Interviewer: What is the target?

Designer: The bacterial DNA sulfur modification protein DndE, here paired with a 64-residue minibinder. Every structure and every gain, loss or tie is computed, not measured.

Interviewer: The target sequence is: MKIPLETIRIGQQGKEQLLKLRRSTGIEHWNVLCRWAFCASIKEKTAPPPFQQKVDGGVEMTWKVFAGDQSEVYAALSWLRSQQDGFPNTVEGAANCFRAHLHRGLRFLASGKKKKSISELVVEWL

The starting binder is: MSEEDEFVELIDQISSLAKNKGTAKKAVKLFKKKFLDLVKSGKKFSKDYIYYAAFALLIYDLKK

The two are predicted to dock like this:
């Protein structure tokens, strides 16, 4: 499937959430934290609210940096979930779905009750 | 056995293998290939399948 967007932008609020997560988890790299955030939102079966906020002043990375060697899988997840969540069947729809899940996931993980080590997060997912 | 059942078994194998880095890497690679092949074939996936695919990717991140 086609990658949903080439550049991922996270605003200042998202950067503050990422800094909090880096402190609580020990995960140093933004792309790893963003992958966990995206997947945490995918675990939630409800559709996320659309994300349309400004993303200036935060973190920017390419899709390739975000996904690493899993670019096709993350693209497929974004497209498949977008259709389940009621987004348009277009590249823009898949991109909006990805943004909504990324930002909901950051909020989920940055909550005070979800600060855990990588091992603890894996156990919760089992 | 259905293709969904094969995915669930593979996810279970990946979960149990989180403690063994070499075996977990092989299992994630196989899962990725099977998942992408099914996507290319036009198979529909339930939300549970999407969740399982996301979980397999997170296990891969543990091996860095």
């Amino acid at each position: 499937m086609k990658i949903p967007l080439e550049t991922i932008r996270i605003g200042q609020q998202g950067k503050e959430q990422l800094l909090k997560l880096r402190r609580s988890t020990g995960i140093e790299h933004w792309n790893v934290l963003c992958r966990w955030a995206f997947c945490a939102s995918i675990k939630e079966k409800t559709a996320p609210p659309p994300f349309q906020q400004k993303v200036d002043g935060g973190v920017e990375m390419t899709w390739k940096v975000f996904a690493g060697d899993q670019s096709e899988v993350y693209a497929a997840l974004s497209w498949l979930r977008s259709q389940q969540d009621g987004f348009p069947n277009t590249v823009e729809g898949a991109a909006n779905c990805f943004r909504a899940h990324l930002h909901r996931g950051l909020r989920f993980l940055a909550s005070g009750k979800k600060k855990k080590s990588i091992s603890e997060l894996v156990v919760e997912w089992l | 056995m259905s293709e969904e059942d094969e995915f669930v078994e593979l996810i279970d194998q990946i979960s149990s293998l989180a403690k063994n880095k070499g075996t977990a890497k092989k299992a994630v690679k196989l899962f990725k290939k099977k998942f992408l092949d099914l996507v290319k074939s036009g198979k529909k996936f339930s939300k549970d399948y999407i969740y399982y695919a996301a979980f397999a990717l997170l296990i891969y991140d543990l091996k860095k």

What is the site like?

Designer: Mostly helical. The target offers hydrophobic side chains such as W36, I42, V73, L77, L80, V122 and W125, and polar ones such as R35, K43, Q70, E72 and Q84. Each trial edits the parent, the best binder so far.

Interviewer: The starting binder has no reliable pose, so its V28, in helix 2, has no assignable contacts. Does V28→F tend to improve or spoil binding?

Designer: It is predicted to improve it, and is kept. F28 rests against the target's Q70, and the larger surface may help settle the pose.

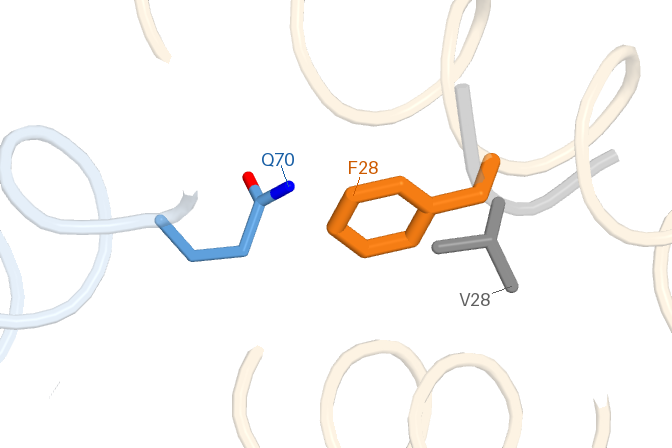
V28→F beside target Q70, with the old side chain gray, the new one orange and target residues blue. The close-ups each come from a single predicted structure, whose polar contacts are dashed; the discussion ignores those that don't recur across predictions.

Interviewer: The binder's I50, in helix 3, touches the target's I42, L77 and L80. True or false: I50→Y would boost affinity.

Designer: False; predicted affinity stays level, so the parent stands. Y50 hydrogen-bonds to the backbone of target L80 and reaches R81 and Q84, but leaves I42 and L77, perhaps an even trade.

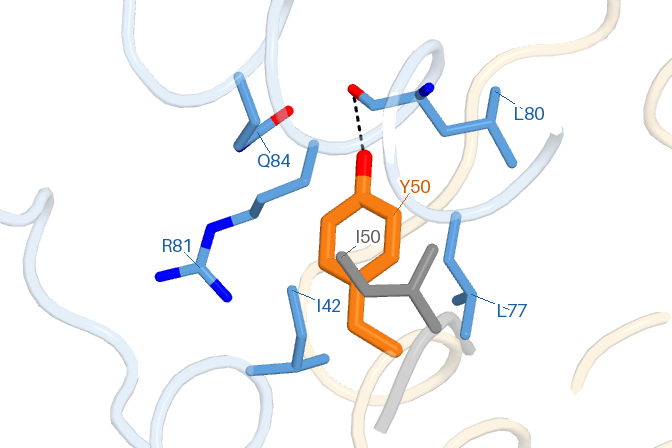
I50→Y with target I42, L77, L80, R81 and Q84.

Interviewer: The binder's L36 touches target E72, and its L57 touches target Q70, V73 and Y74. Is L36→P with L57→D deleterious?

Designer: Yes, severely so in the prediction, and no reliable pose remains. Proline could disrupt helix 2, or aspartate could put charge into a hydrophobic contact.

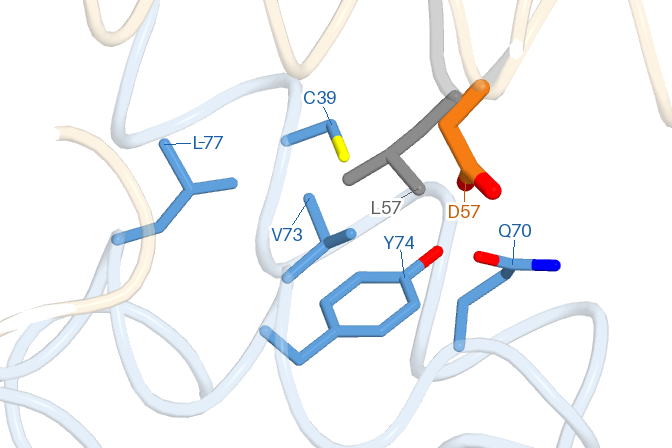
L57→D laid onto the earlier design's pose, near target Q70, V73 and Y74.

Interviewer: The binder's Y60 touches target Q70, and its terminal K64 lies near target R35. Claim: the variant with Y60→K and K64→Q binds about as well as the parent.

Designer: False; it is predicted to bind better, and both edits are kept. K60 still touches Q70, while Q64 has no lasting contact. Removing repulsion from R35 may help, though neither edit is tested alone.

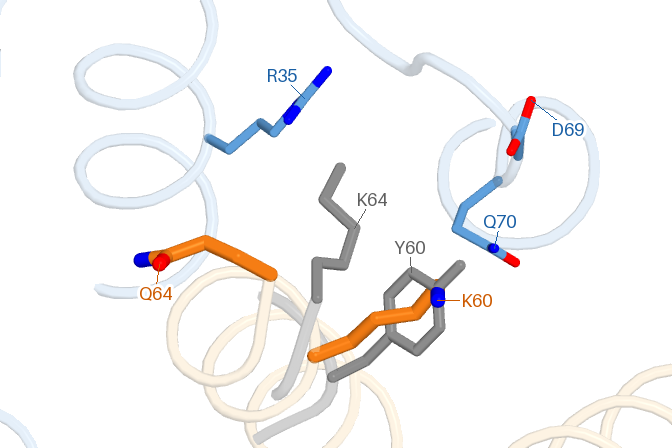
Y60→K and K64→Q with target R35, D69 and Q70.

Interviewer: The binder's I50 now meets target L77, L80 and Q84, and its F55 meets target V122 and L126. Estimate whether I50→Y with F55→T improves, impairs or maintains binding.

Designer: It likely impairs it. Y50 hydrogen-bonds to Q84 and the L80 backbone but loses L77, and T55 only grazes L126. Either loss of packing could matter.

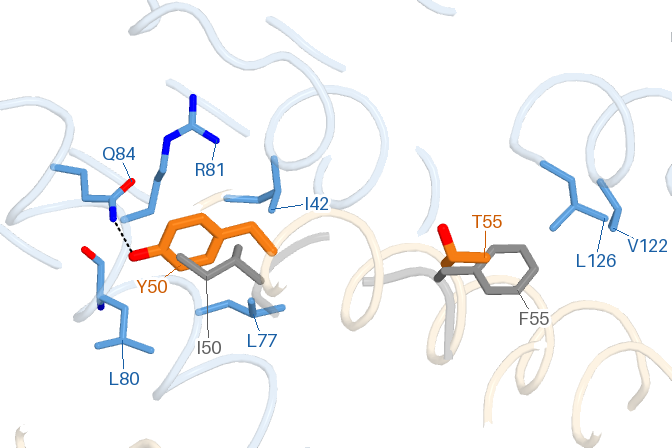
I50→Y and F55→T with target L77, L80, Q84, V122 and L126.

Interviewer: With the binder's F55 still on target V122 and L126, and its L57 on Q70, V73 and Y74, does F55→W with L57→Y improve or spoil binding?

Designer: It is predicted to spoil it badly, leaving no dependable pose. One or both larger side chains may not fit.

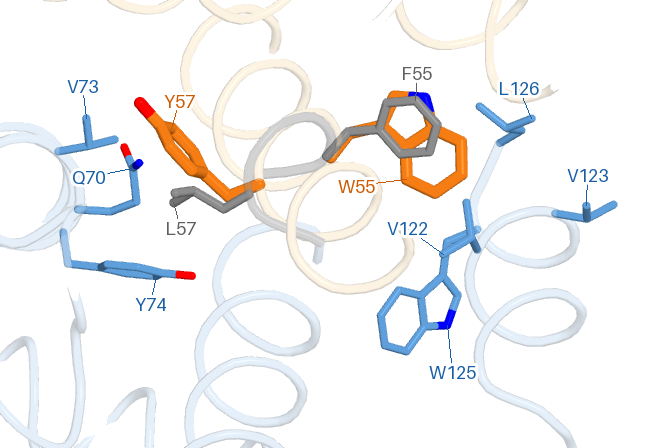
F55→W and L57→Y near target V73, Y74, V122 and L126.

Interviewer: True or false: I50→Y alone, replacing the isoleucine against target L77, L80 and Q84, would boost this parent's affinity.

Designer: False; predicted affinity goes down. Y50 adds target I42, R81 and a hydrogen bond to Q84, yet the binder's A54 loses I42. The ring may unsettle its neighbours.

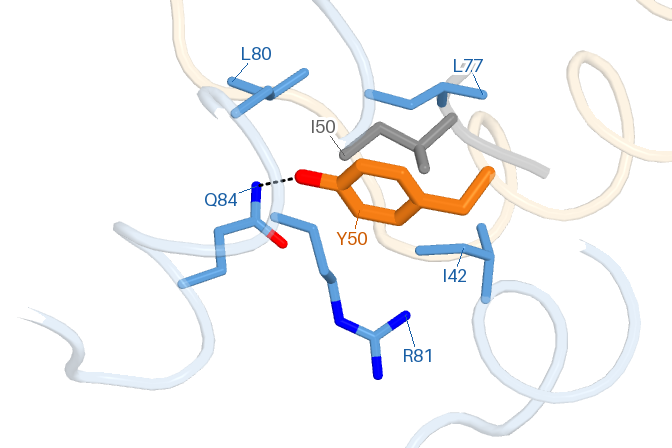
I50→Y with target I42, L77, L80, R81 and Q84.

Interviewer: In helix 3, the binder's K47 touches target Q84 and its Y51 touches target K43. Is K47→D with Y51→M deleterious?

Designer: Yes, the prediction is worse. D47 gains a hydrogen bond to Q84 and M51 still touches K43, so the contacts do not explain the drop.

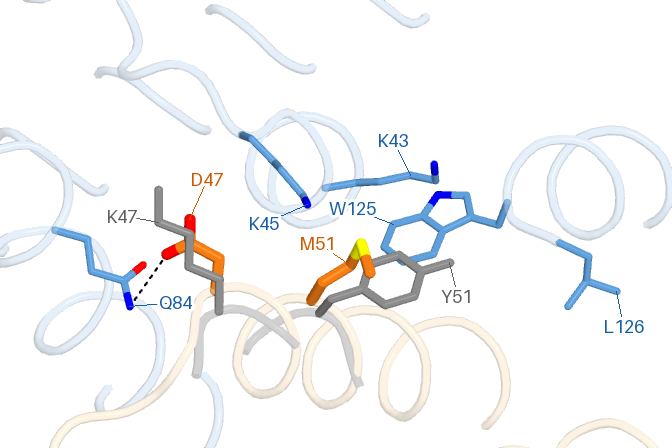
K47→D and Y51→M with target K43, K45 and Q84.

Interviewer: The binder's L58 sits against target W36, C39 and W125. Claim: L58→V and the parent bind about equally.

Designer: False; the variant is predicted to bind better and becomes the parent. V58 retains W36 and C39, and the binder's L57 now reaches C39 too. A shorter side chain may let helix 3 sit closer.

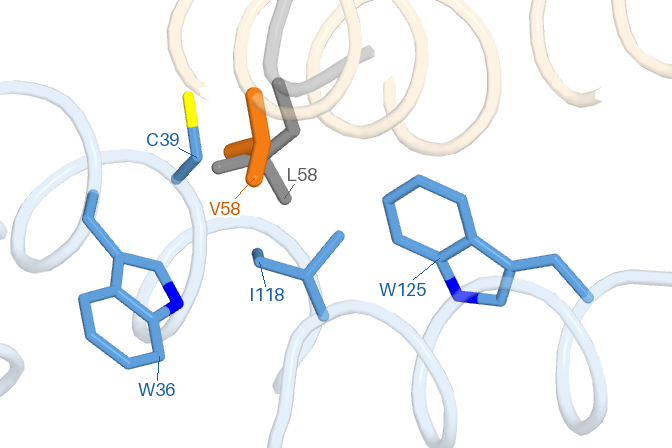
L58→V with target W36, C39 and W125.

Interviewer: The binder's D12, in helix 1, has no lasting contact, and its I50 touches target L77 and L80. Estimate the effect of D12→V with I50→W.

Designer: It likely impairs binding greatly, and the pose becomes uncertain. Tryptophan may be too bulky there, though valine could also weaken helix 1.

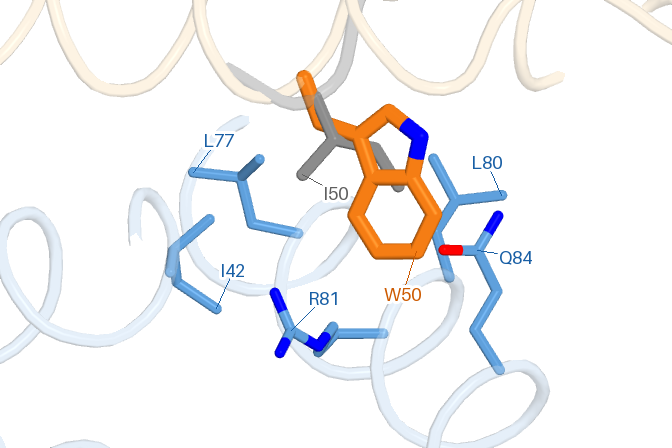
I50→W near target I42, L77, L80, R81 and Q84.

Interviewer: The binder's A53 touches target L77. Does A53→V improve or spoil binding?

Designer: It seems to do neither in the prediction, so alanine stays. V53 still touches L77. The binder's F35 gains packing while its A54 and L57 lose some, possibly cancelling out.

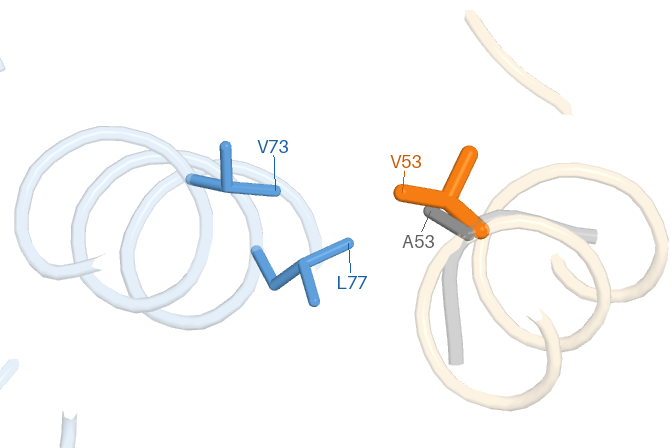
A53→V with target V73 and L77.

Interviewer: The binder's K32 hydrogen-bonds to target Q70 and the D69 backbone and lies on V73, while its L36 touches target E72 and V73. True or false: K32→R with L36→F would boost affinity.

Designer: False; predicted affinity falls sharply. R32 gains a salt bridge with E72 and F36 reaches target A76, but the D69 bond disappears. That may matter, although the edits cannot be separated.

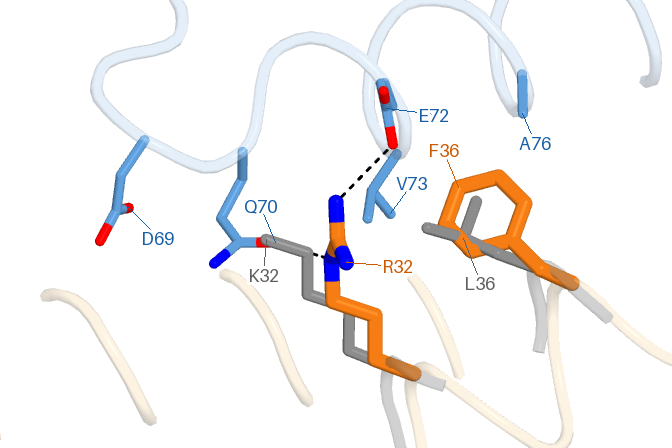
K32→R and L36→F with target D69, Q70, E72, V73 and A76.

Interviewer: The binder's A18, in a loop, makes no steady contact. Is A18→I deleterious?

Designer: Yes, strongly, by prediction. I18 gains target L126, which does not explain the loss. Perhaps the loop tolerates a branched side chain poorly.

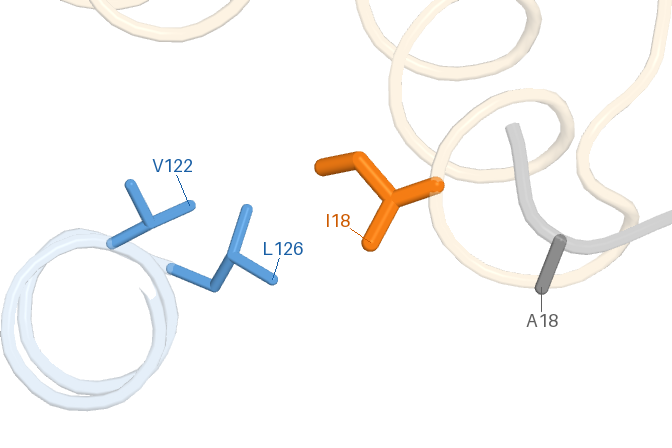
A18→I near target V122 and L126, with the old binder laid onto the new pose.

Interviewer: Back to the binder's K32, against target D69, Q70 and V73. Claim: K32→E and the parent bind about equally.

Designer: False; the variant is predicted to bind far worse. E32 retains only a hydrogen bond to Q70. Like arginine, it loses the D69 backbone bond, suggesting that lysine's amine fits this spot particularly well.

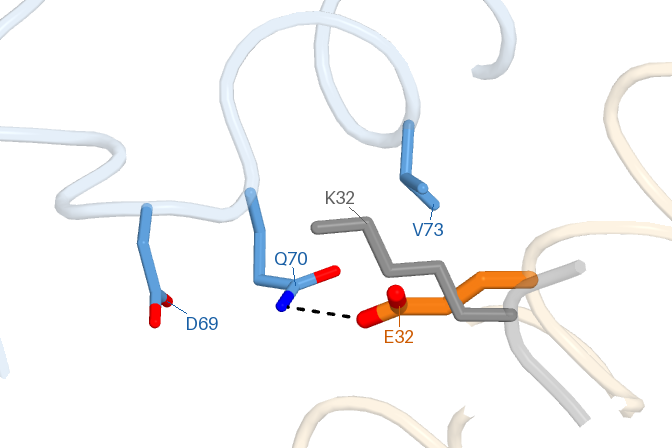
K32→E with target D69, Q70 and V73.

Interviewer: The binder's F55 now lies on target V122 and W125. Estimate the effect of F55→E.

Designer: It likely improves binding, and is carried forward. E55 forms a salt bridge with target K43, while the binder's L62 gains target L121 and V122, and its S15 gains L126. A polar partner for K43 apparently serves better than the ring.

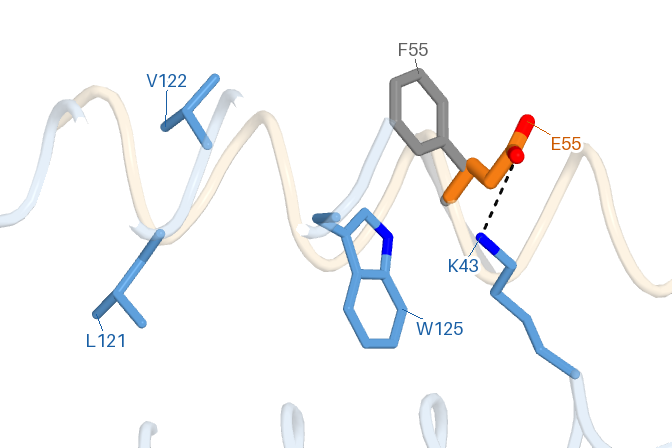
F55→E with target K43, L121, V122 and W125.

Interviewer: The binder's A54 nestles against target C39 and I42. Does A54→P improve or spoil binding?

Designer: It is predicted to spoil it badly. P54 retains both contacts, but proline lacks a backbone NH and probably distorts helix 3.

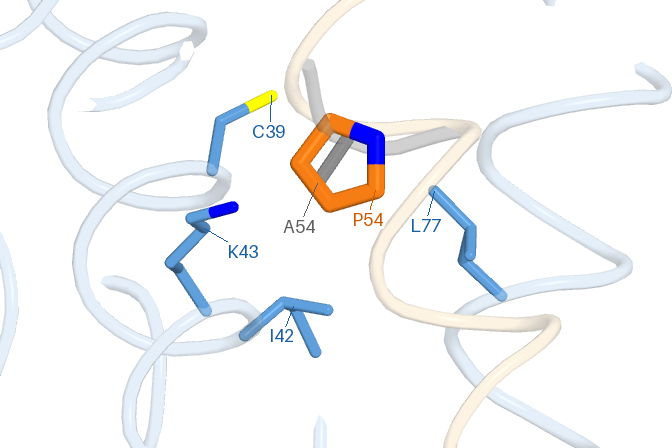
A54→P with target C39, I42, K43 and L77.

Interviewer: The binder's Y49 has no lasting contact, and its I50 touches target L77 and L80. True or false: Y49→V with I50→Y would boost affinity.

Designer: False; predicted affinity drops steeply. V49 stays clear of the target and Y50 adds Q84, but the binder's K40 loses a salt bridge with target E72. The binder may shift, through either edit.

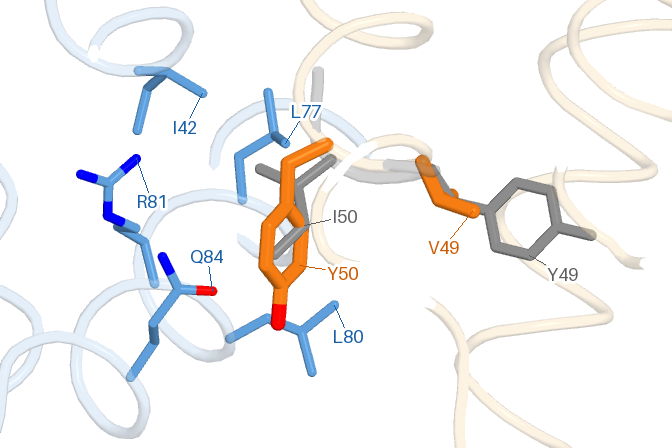
Y49→V and I50→Y with target L77, L80 and Q84.

Interviewer: The binder's S15 touches target L126, with I50 still on L77 and L80. Is S15→K with I50→Y deleterious?

Designer: Yes, heavily, in the prediction. K15 retains L126 and Y50 adds target R81 and Q84, but that E72 salt bridge is lost again. The shared tyrosine is a suspect, though not isolated on this parent.

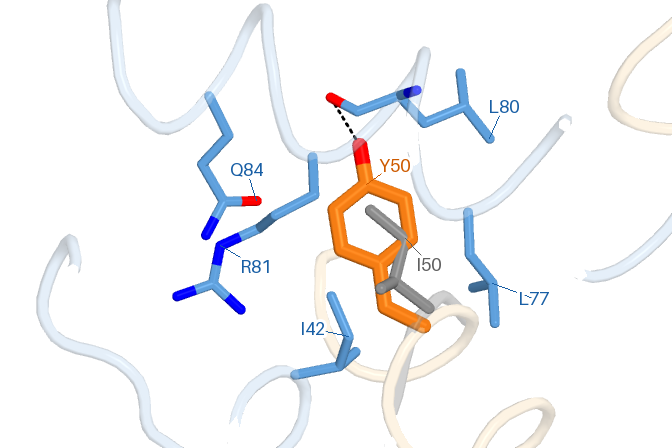
I50→Y with target L77, L80, R81 and Q84.

Interviewer: The binder's K47 touches target Q84, and its E55 pairs with target K43. Claim: the variant with K47→D and E55→T binds about as well as the parent.

Designer: False; it is predicted to bind better, and both are kept. D47 stays on Q84, and T55 hydrogen-bonds to K43. Aspartate may suit this basic neighbourhood, but neither edit is isolated. Both residues appeared in losing pairs earlier, so a pair's result cannot condemn each member.

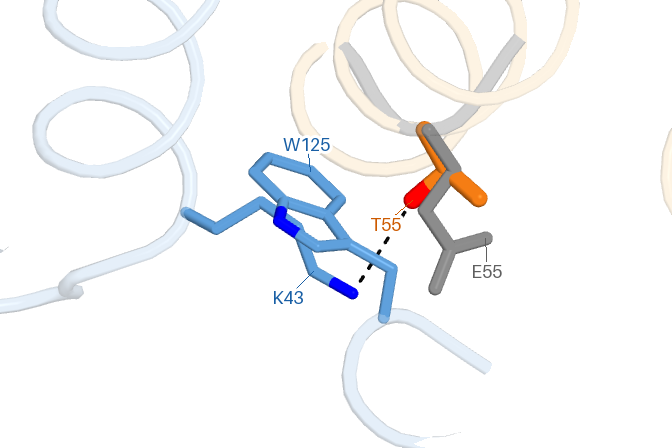
E55→T with target K43 and W125.

Interviewer: Which design is best overall?

Designer: That one, predicted to be far better than the start, with a confident interface. It carries V28→F, K47→D, F55→T, L58→V, Y60→K and K64→Q: MSEEDEFVELIDQISSLAKNKGTAKKAFKLFKKKFLDLVKSGKKFSDDYIYYAATALVIKDLKQ

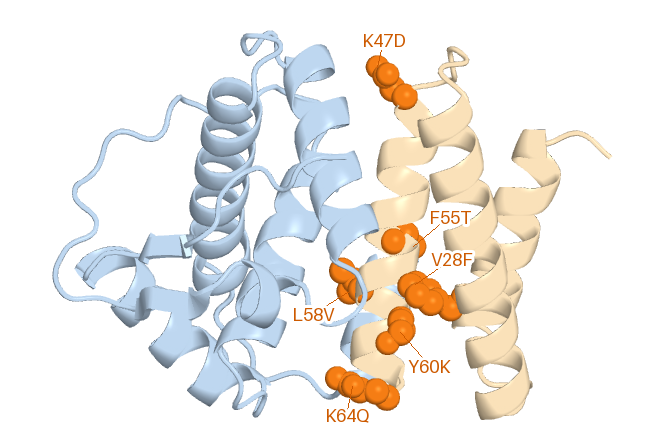
The final complex, with the target pale blue, the binder pale orange and side chains that differ from the start as orange spheres.

Interviewer: What does this target want from a binder?

Designer: The predictions favor compact hydrophobic side chains along the binder's helix 3: I50 on target L77 and L80, A54 on C39 and I42, L57 on V73 and Y74, and V58 on W36 and C39. From helix 2, they favor F28 against target Q70 and K32 bonded to Q70 and the D69 backbone, with L36 on V73. Position 55 does well as a polar partner for target K43, and the binder's K40 and D61 form salt bridges with target E72 and R35.

They disfavor proline in these helices, large aromatics at binder position 50, isoleucine at 18 and glutamate at 32. Pairs that replace L57 also fare badly, and a positive charge near target R35 is probably best avoided.